Side-chain requirements of a minibinder for an Aspergillus nitroreductase domain-containing protein

The site considered here, on a nitroreductase domain-containing protein from Aspergillus, mixes leucine, isoleucine and methionine side chains with polar groups. It posed a familiar chemical problem: a binder must cover the nonpolar surface without leaving nearby hydrogen-bond donors, acceptors and charges unpaired. All structures were predicted, and every effect on binding was computed from those models rather than measured.

Target sequence: MHSITAYRRSVHGLAGTSKLSDERVQEIISKVLSFAPSSYNTQPVCISLALGEKHKELWSIILKEAEPVLTSINLGLWQKLGPMFQSHKAAYGSILFWEREMHKATGHIFGEWGDHTQGIYQILVWTALELGGVGANLQHMNAIPAIEATIKKFAGVPDDYKLKAHLNYGDEQAARPEKPMKLPIDETLTIL

Starting binder sequence: DEEKELYQYVLRKIKNGQITSMEDFEFAIVVLIKYGEKNGISKEKLNKDVDKVLDQYDKIINQ

Modelled complex:
């Protein structure tokens, strides 16, 4: 499902540069982790950063581990995804959003609220990056179990964390495409 | 259950030719693989469903 925010659909290749410094990105992330709300203050979001050379190292490991897995499923799939993963490696940085193990009382019964919190953290980070003048895209393929396991091992996070989102970012290289058409407001807003 | 409903939703999109974006493609592939691994979908069926997704995606990028 789309984030509730201004996600743009067609993000053509991001550059391996960033006008936002590593320190500024770390500051943005620290502020989001410190001040963003979560349901019952459960704080289910943890974030890993892989910036610059670490980003390239991350995608290199993903490429290496994904090739045999995806090829065994379908050769054409790997032939399509391999070049796409190479283009993502060419970006500047990765921001990994984890769900840490939630308190037992909020476990599976309130998993939906954890997902609400993930959306809040993800859009706050993405918006702050965009305000800083860099582009970003969300990666969906890294949720495949073998790819997720590879990312977990690289990041050194606990085994019971779940990868909820992978945001690539970097300087934009091309004009942005036109935003998709949206539903009329009177179809999505009701004033009582 | 919700996981099965999502898998059936993806199968319907594939059947109706509704893989029309990179996001549709990535979502469909993730769901097919994750559901298939968890629920014992045969490699043959997974391969065929992935072929259908790839065929639809190729039409998008070749326009």
């Amino acid at each position: 499902m789309h984030s509730i925010t201004a996600y743009r659909r067609s993000v053509h290749g991001l550059a391996g540069t960033s006008k936002l410094s590593d320190e500024r990105v770390q500051e943005i992330i620290s502020k989001v982790l410190s001040f963003a709300p979560s349901s019952y203050n459960t704080q289910p979001v943890c974030i890993s950063l892989a910036l610059g050379e670490k980003h390239k190292e991350l995608w290199s490991i993903i490429l290496k581990e994904a090739e045999p897995v995806l090829t065994s499923i379908n050769l054409g799939l790997w032939q399509k995804l391999g070049p796409m993963f190479q283009s993502h490696k060419a970006a500047y940085g990765s921001i990994l959003f984890w769900e840490r193990e939630m308190h037992k009382a909020t476990g599976h019964i309130f998993g939906e609220w954890g997902d609400h919190t993930q959306g809040i953290y993800q859009i706050l980070v993405w918006t702050a990056l965009e305000l800083g003048g860099v582009g970003a895209n969300l990666q969906h393929m890294n949720a495949i179990p073998a790819i997720e396991a590879t990312i977990k091992k690289f990041a050194g996070v606990p085994d019971d964390y779940k990868l909820k989102a992978h945001l690539n970012y970097g300087d934009e290289q091309a004009a942005r495409p036109e935003k998709p058409m949206k539903l009329p407001i009177d179809e999505t807003l009701t004033i009582l | 259950d919700e996981e099965k409903e999502l898998y059936q939703y993806v199968l319907r999109k594939i059947k109706n030719g509704q893989i029309t974006s990179m996001e549709d493609f990535e979502f469909a592939i993730v769901v097919l693989i994750k559901y298939g691994e968890k629920n014992g979908i045969s490699k043959e069926k997974l391969n065929k469903d992935v072929d259908k997704v790839l065929d639809q995606y190729d039409k998008i990028i070749n326009q």

The 63-residue binder met the target through its second and third helices. Helix 2 lay against target residues including Leu81, Met84 and Met141, and helix 3 followed the stretch from Ile73 to Lys80. Each candidate was made from, and compared with, the best design so far, called the template. All mutations were in the binder.

(1) E23F/F25L altered helix 2, where Glu23 had no steady target contact and Phe25 rested against the target's Lys80 and Leu81. The candidate ranked worse. Phe23 reached target His140, but Leu25 only grazed the old partners, and binder Asn47 exchanged its hydrogen bond to the Ile73 backbone for one to Asn74. Leucine may have been too small to replace the ring.

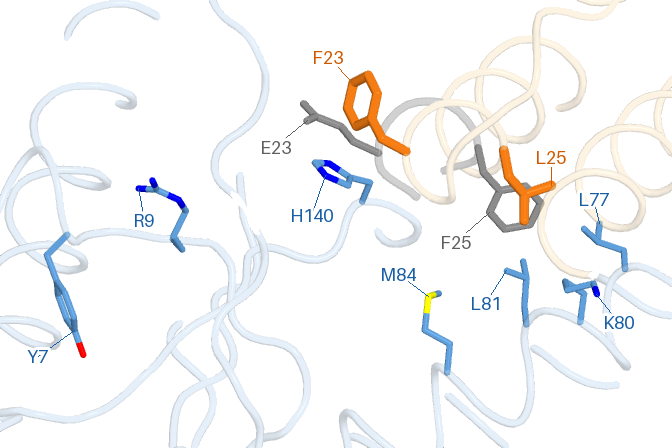
F25L/E23F near target Lys80, Leu81 and His140, with old side chains in gray, new ones in orange and target residues in blue. The close-ups each come from a single predicted structure, whose polar contacts are dashed; only those that persist from model to model count as bonds in the text.

(2) N47T replaced a helix 3 asparagine that hydrogen-bonded to the backbone of target Ile73 and, through its own backbone, to Asn74. It ranked far worse, and no reliable binding arrangement was predicted. Threonine branches close to the main chain and may have crowded this close approach.

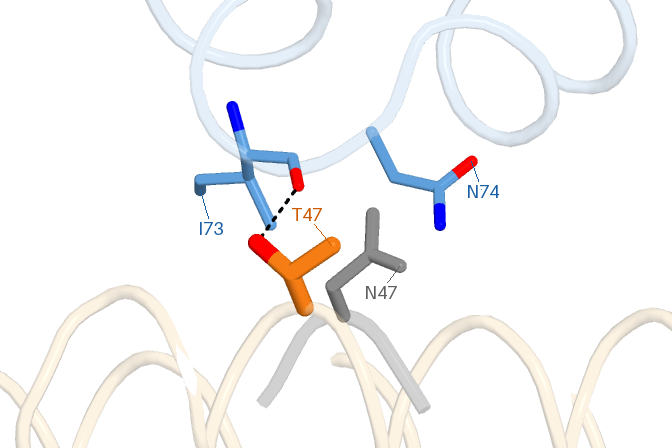
N47T beside target Ile73 and Asn74.

(3) E26K/K34Y/L46I/L54V spanned both helices. On the target, Glu26 had contacted Met84 and Met141, Lys34 had met Pro145, Leu46 had met Ile73, and Leu54 had covered Gly76, Leu77 and Lys80. The result ranked far worse and could not be placed with confidence. Branched, shorter valine may have fitted poorly at 54, but no one mutation could be blamed.

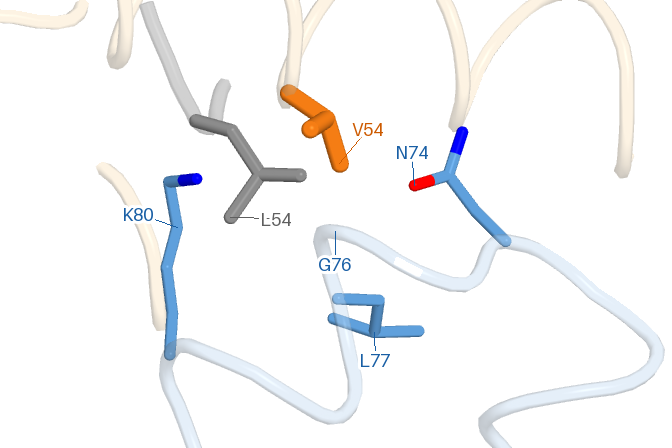
L54V with target Gly76, Leu77 and Lys80.

(4) K15E/T20K/E26D/I61E changed Lys15 and Thr20, which lacked steady target contacts, Glu26, which lay on Met84 and Met141, and Ile61, which brushed Lys80. The ranking was essentially unchanged, and the template was retained. Positions 15 and 20 stayed clear, the shorter Asp26 lost hold of both methionines, and Glu61 formed a salt bridge with target Lys80. Gain and loss may have cancelled.

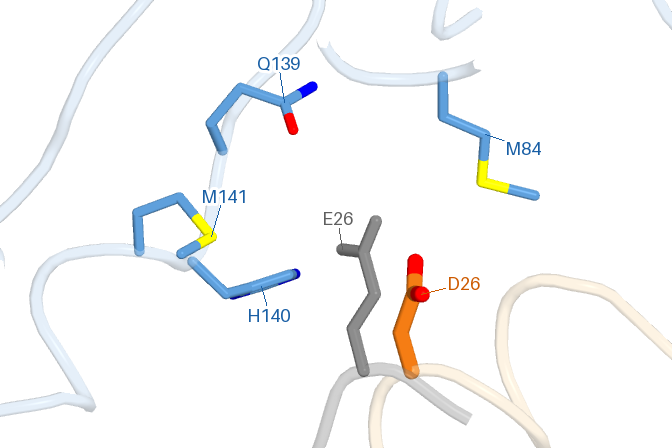
E26D near target Met84 and Met141.

(5) E37I/N47S replaced Glu37, in slight contact with target Pro145, and Asn47, hydrogen-bonded to Ile73 and Asn74. This candidate ranked level with the template and was not adopted. Ser47 kept those bonds and added a side-chain bond to Asn74, while Ile37 still only skimmed Pro145 and binder Glu26 slipped off Met141. These changes may have offset each other.

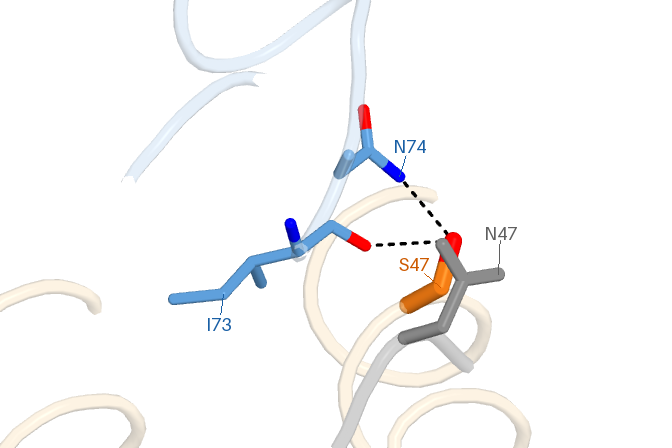
N47S next to target Ile73 and Asn74.

(6) E23D/E26H/N47D/D58N changed the unengaged Glu23, Glu26 on the target methionines, Asn47 at Ile73 and Asn74, and Asp58, which formed a salt bridge with Lys80. A worse ranking followed. Asp23 remained unengaged, His26 held only Met84, and binder Met22 left that residue. Asp47 bonded to Asn74 but not to the Ile73 backbone, as expected if a donor was needed there. Neutral Asn58 reduced the salt bridge to a hydrogen bond. Any of these losses could have contributed.

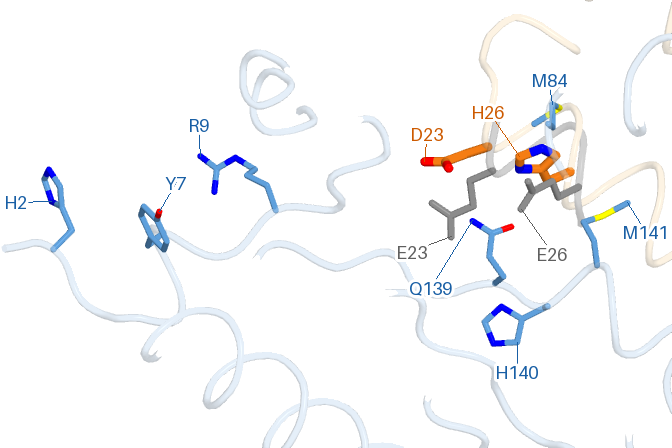
E26H/E23D near target Met84, His140 and Met141.

(7) N47S alone was made at the asparagine that bonded to the target's Ile73 backbone and Asn74. It ranked better and became the template. Serine preserved both interactions and added the side-chain bond to Asn74. Its small hydroxyl group, both donor and acceptor, apparently suited the spot, without threonine's extra methyl. By implication, E37I had masked this benefit in candidate 5.

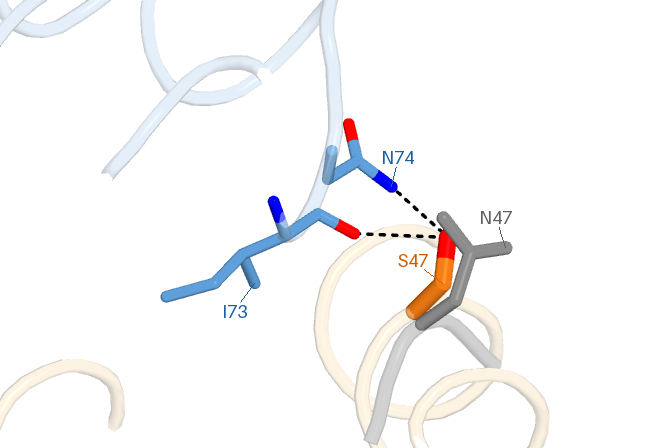
N47S with target Ile73 and Asn74.

(8) M22L/E26S/E37Q/L54A replaced Met22, now against target His12 and Met84, Glu26 on the methionines, Glu37 at the edge of Pro145, and Leu54 over Gly76, Leu77 and Lys80. The combination ranked far worse. Leu22 kept its partners and Gln37 grazed Ile73 and Pro145, but Ser26 scarcely reached Met141 and Ala54 retained only Lys80. The two truncations probably left nonpolar surface uncovered.

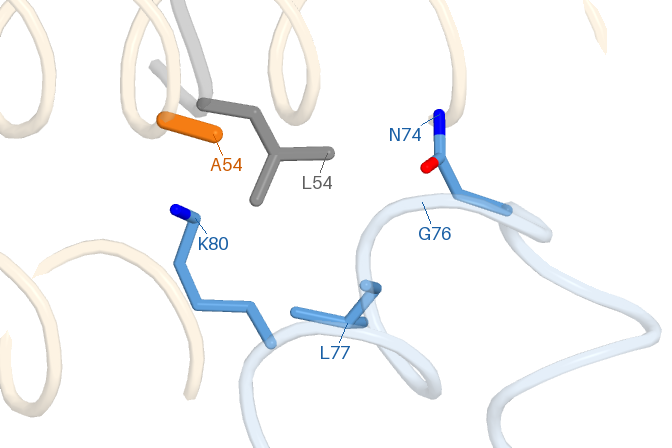
L54A opposite target Gly76, Leu77 and Lys80.

(9) M22L/E26R/V50T/L54F revisited Met22 (on target His12 and Met84), Glu26 (Met84 and Met141) and Leu54 (Gly76, Leu77 and Lys80), together with Val50, which sat against Asn74 and Leu77. It ranked far worse, with no dependable model of the complex. A hydroxyl beside Leu77 or a bulky ring over Gly76 might have been disruptive, although the mutations were not separated.

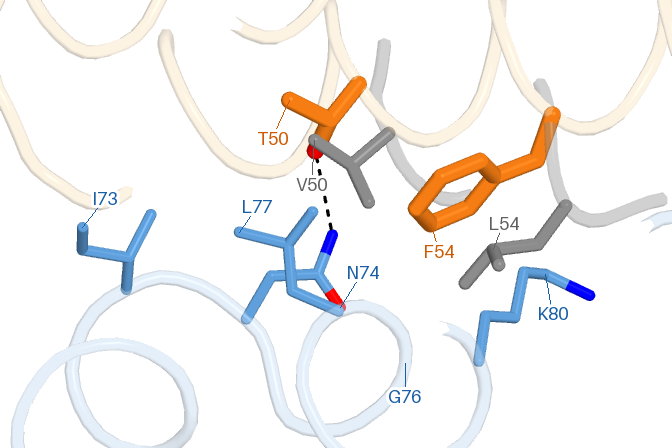
L54F/V50T along target Asn74, Gly76, Leu77 and Lys80.

(10) V30F enlarged a helix 2 residue that rested on target Met141. The larger variant ranked worse. Phe30 still contacted Met141, but binder Glu26 no longer did, suggesting that the ring displaced a neighbour without finding new surface.

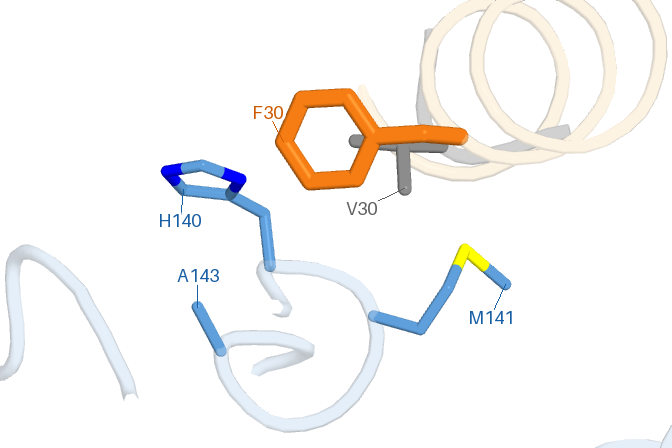
V30F beside target Met141.

(11) K34M removed the charge from a lysine that, in this template, lay against target Ala143. The ranking was worse. Met34 made only marginal contact with Ala143, so its greater hydrophobicity apparently brought no useful burial.

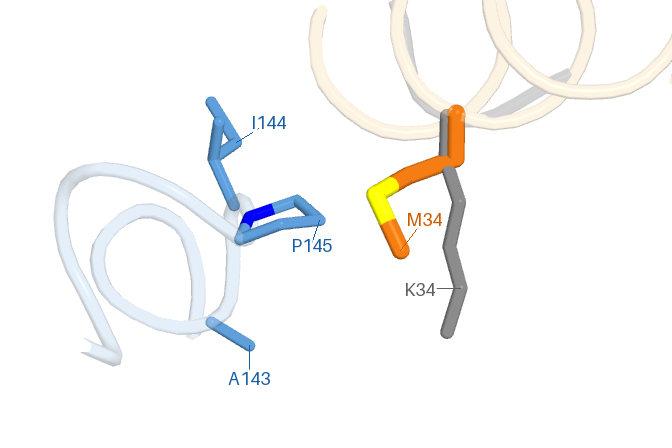
K34M near target Ala143 and Pro145.

(12) I29M/L46G/V50F/I61V altered Ile29 on target Leu77, Leu46 on Ile73, Val50 on Asn74 and Leu77, and Ile61 at the fringe of Lys80. This set ranked far worse and gave no trustworthy placement. Glycine removes a side chain and tends to destabilise helices, while phenylalanine may have overfilled position 50. Either could have been responsible.

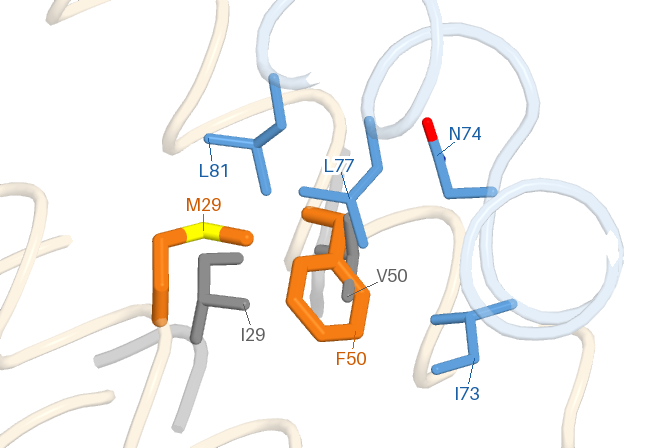
V50F/I29M around target Asn74 and Leu77.

(13) I33L/E37K/L54A/D58S changed Ile33, which contacted target Ile73 and Ile144, Glu37 near Pro145, Leu54 over Gly76, Leu77 and Lys80, and Asp58, paired with Lys80. It ranked far worse, and its position on the target was uncertain. Shrinking both 54 and 58 plausibly removed packing and charge pairing together. Every candidate that replaced Leu54 had fared badly, though always alongside other mutations.

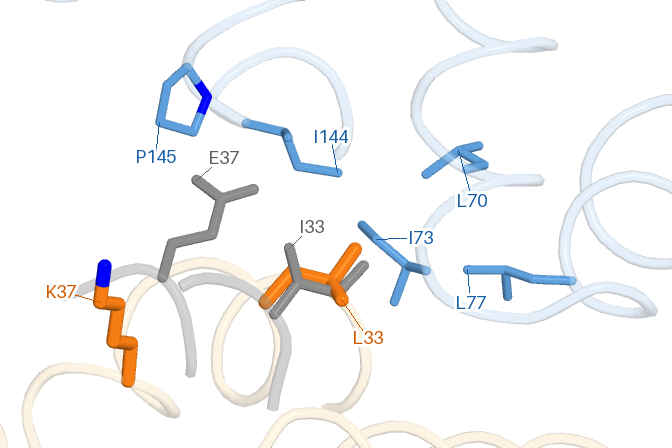
I33L/E37K near target Ile73, Ile144 and Pro145.

(14) E26Q neutralised the glutamate lying on target Met84 and Met141. It ranked about the same, leaving the template in place. Gln26 held Met141 but not Met84, and the negative charge appeared dispensable.

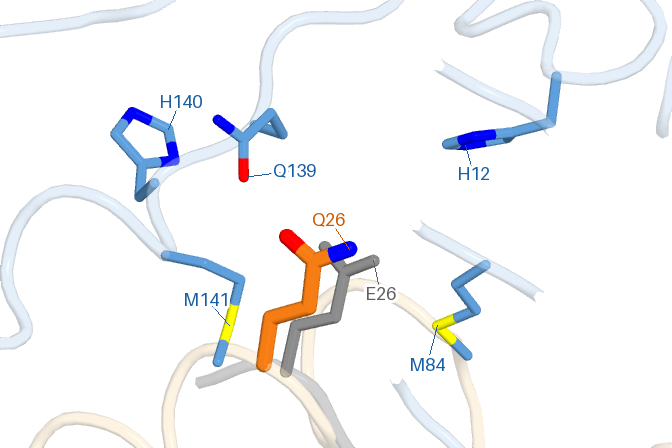
E26Q with target Met84 and Met141.

(15) F25W/S47N enlarged Phe25, which rested on target Lys80 and Leu81, and reverted Ser47, which bonded to Ile73 and Asn74. The pair ranked worse. Trp25 kept the same partners, Asn47 bonded to Asn74 but missed the Ile73 backbone, and binder Met22 lost His12 and Met84. Undoing the serine could have explained the decline, so tryptophan's own effect remained unclear.

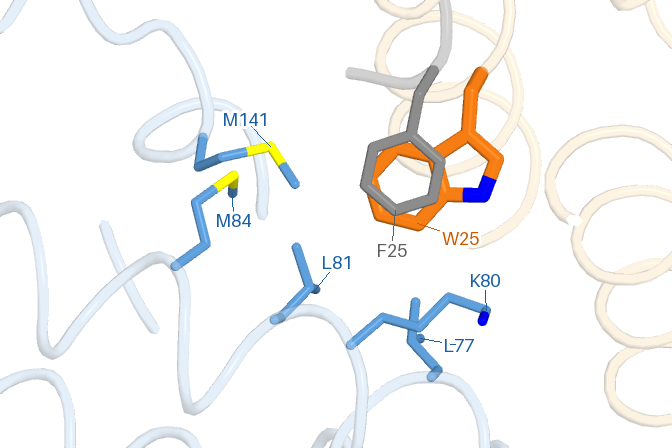
F25W near target Lys80, Leu81 and Met84.

(16) V50I/I61E changed Val50, against target Asn74 and Leu77, and Ile61, in glancing contact with Lys80. The candidate ranked better, and both mutations entered the template. Ile50 met the same residues with one more carbon, and Glu61 joined Asp58 in pairing with Lys80. Snugger packing, the added salt bridge or both may have helped.

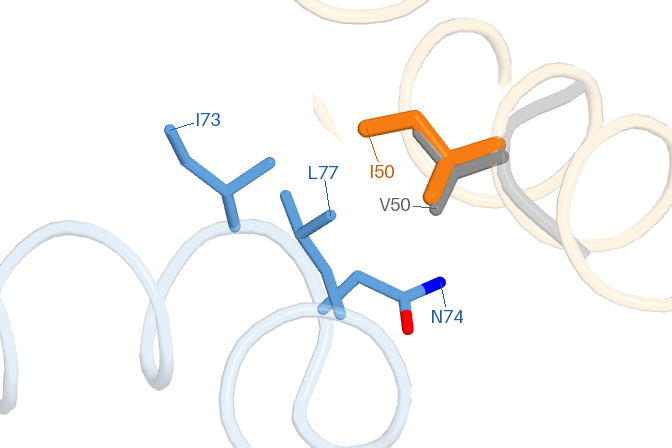
V50I against target Asn74 and Leu77.

(17) E5R/E26R/I29T/I60W replaced Glu5 and Ile60, neither in steady contact with the target, Glu26 on Met84 and Met141, and Ile29 on Leu77 and Met141. It ranked better, and all four mutations were kept. Arg26 lay along both methionines and hydrogen-bonded to target His88 and Gln139. Thr29 retained only Leu77, while Arg5 and Trp60 stayed out of the interface. Binder Phe25 gained contact with Leu77, and Tyr57 with Met84. Arginine's long stem and polar tip offered the likeliest explanation, but E26R was never tested alone and had also been present in candidate 9.

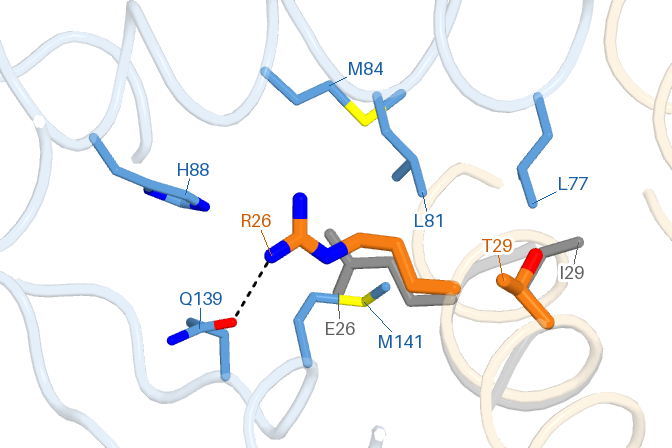
E26R/I29T with target Leu77, Met84, His88, Gln139 and Met141.

Candidate 17 was the best design overall. Carrying E5R/E26R/I29T/N47S/V50I/I60W/I61E, it ranked far better than the starting binder and had a confidently predicted interface.

Final binder sequence: DEEKRLYQYVLRKIKNGQITSMEDFRFATVVLIKYGEKNGISKEKLSKDIDKVLDQYDKWENQ

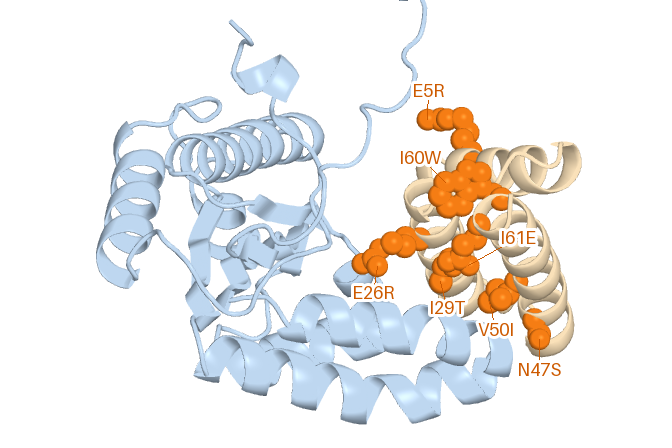
The whole final complex, with the target in pale blue, the binder in pale orange and side chains that differ from the start as orange spheres.

The predictions favored a nonpolar centre with well-matched polar groups around it. Binder Phe25, Ile50 and Leu54 covered target Leu77 and its neighbours, Ile33 and Leu46 met Ile73, and Met22 and Tyr57 met Met84. This arrangement suggested an aromatic ring at 25, medium aliphatic side chains at 33, 46, 50 and 54, and a compact one at 30, against Met141. At 47, a small unbranched hydroxyl was preferred for the Ile73 backbone and Asn74, which also bonded to binder Asp51. Acidic residues at 58 and 61 complemented Lys80, and arginine at 26 appeared suited to crossing the methionines to His88 and Gln139.

The clearest substitutions to avoid, each tested alone, were threonine at 47, phenylalanine at 30 and methionine at 34. Less directly, the predictions argued against replacing Leu54, shrinking the side chain at 25 or 46, placing a ring at 50, or removing the charge at 58.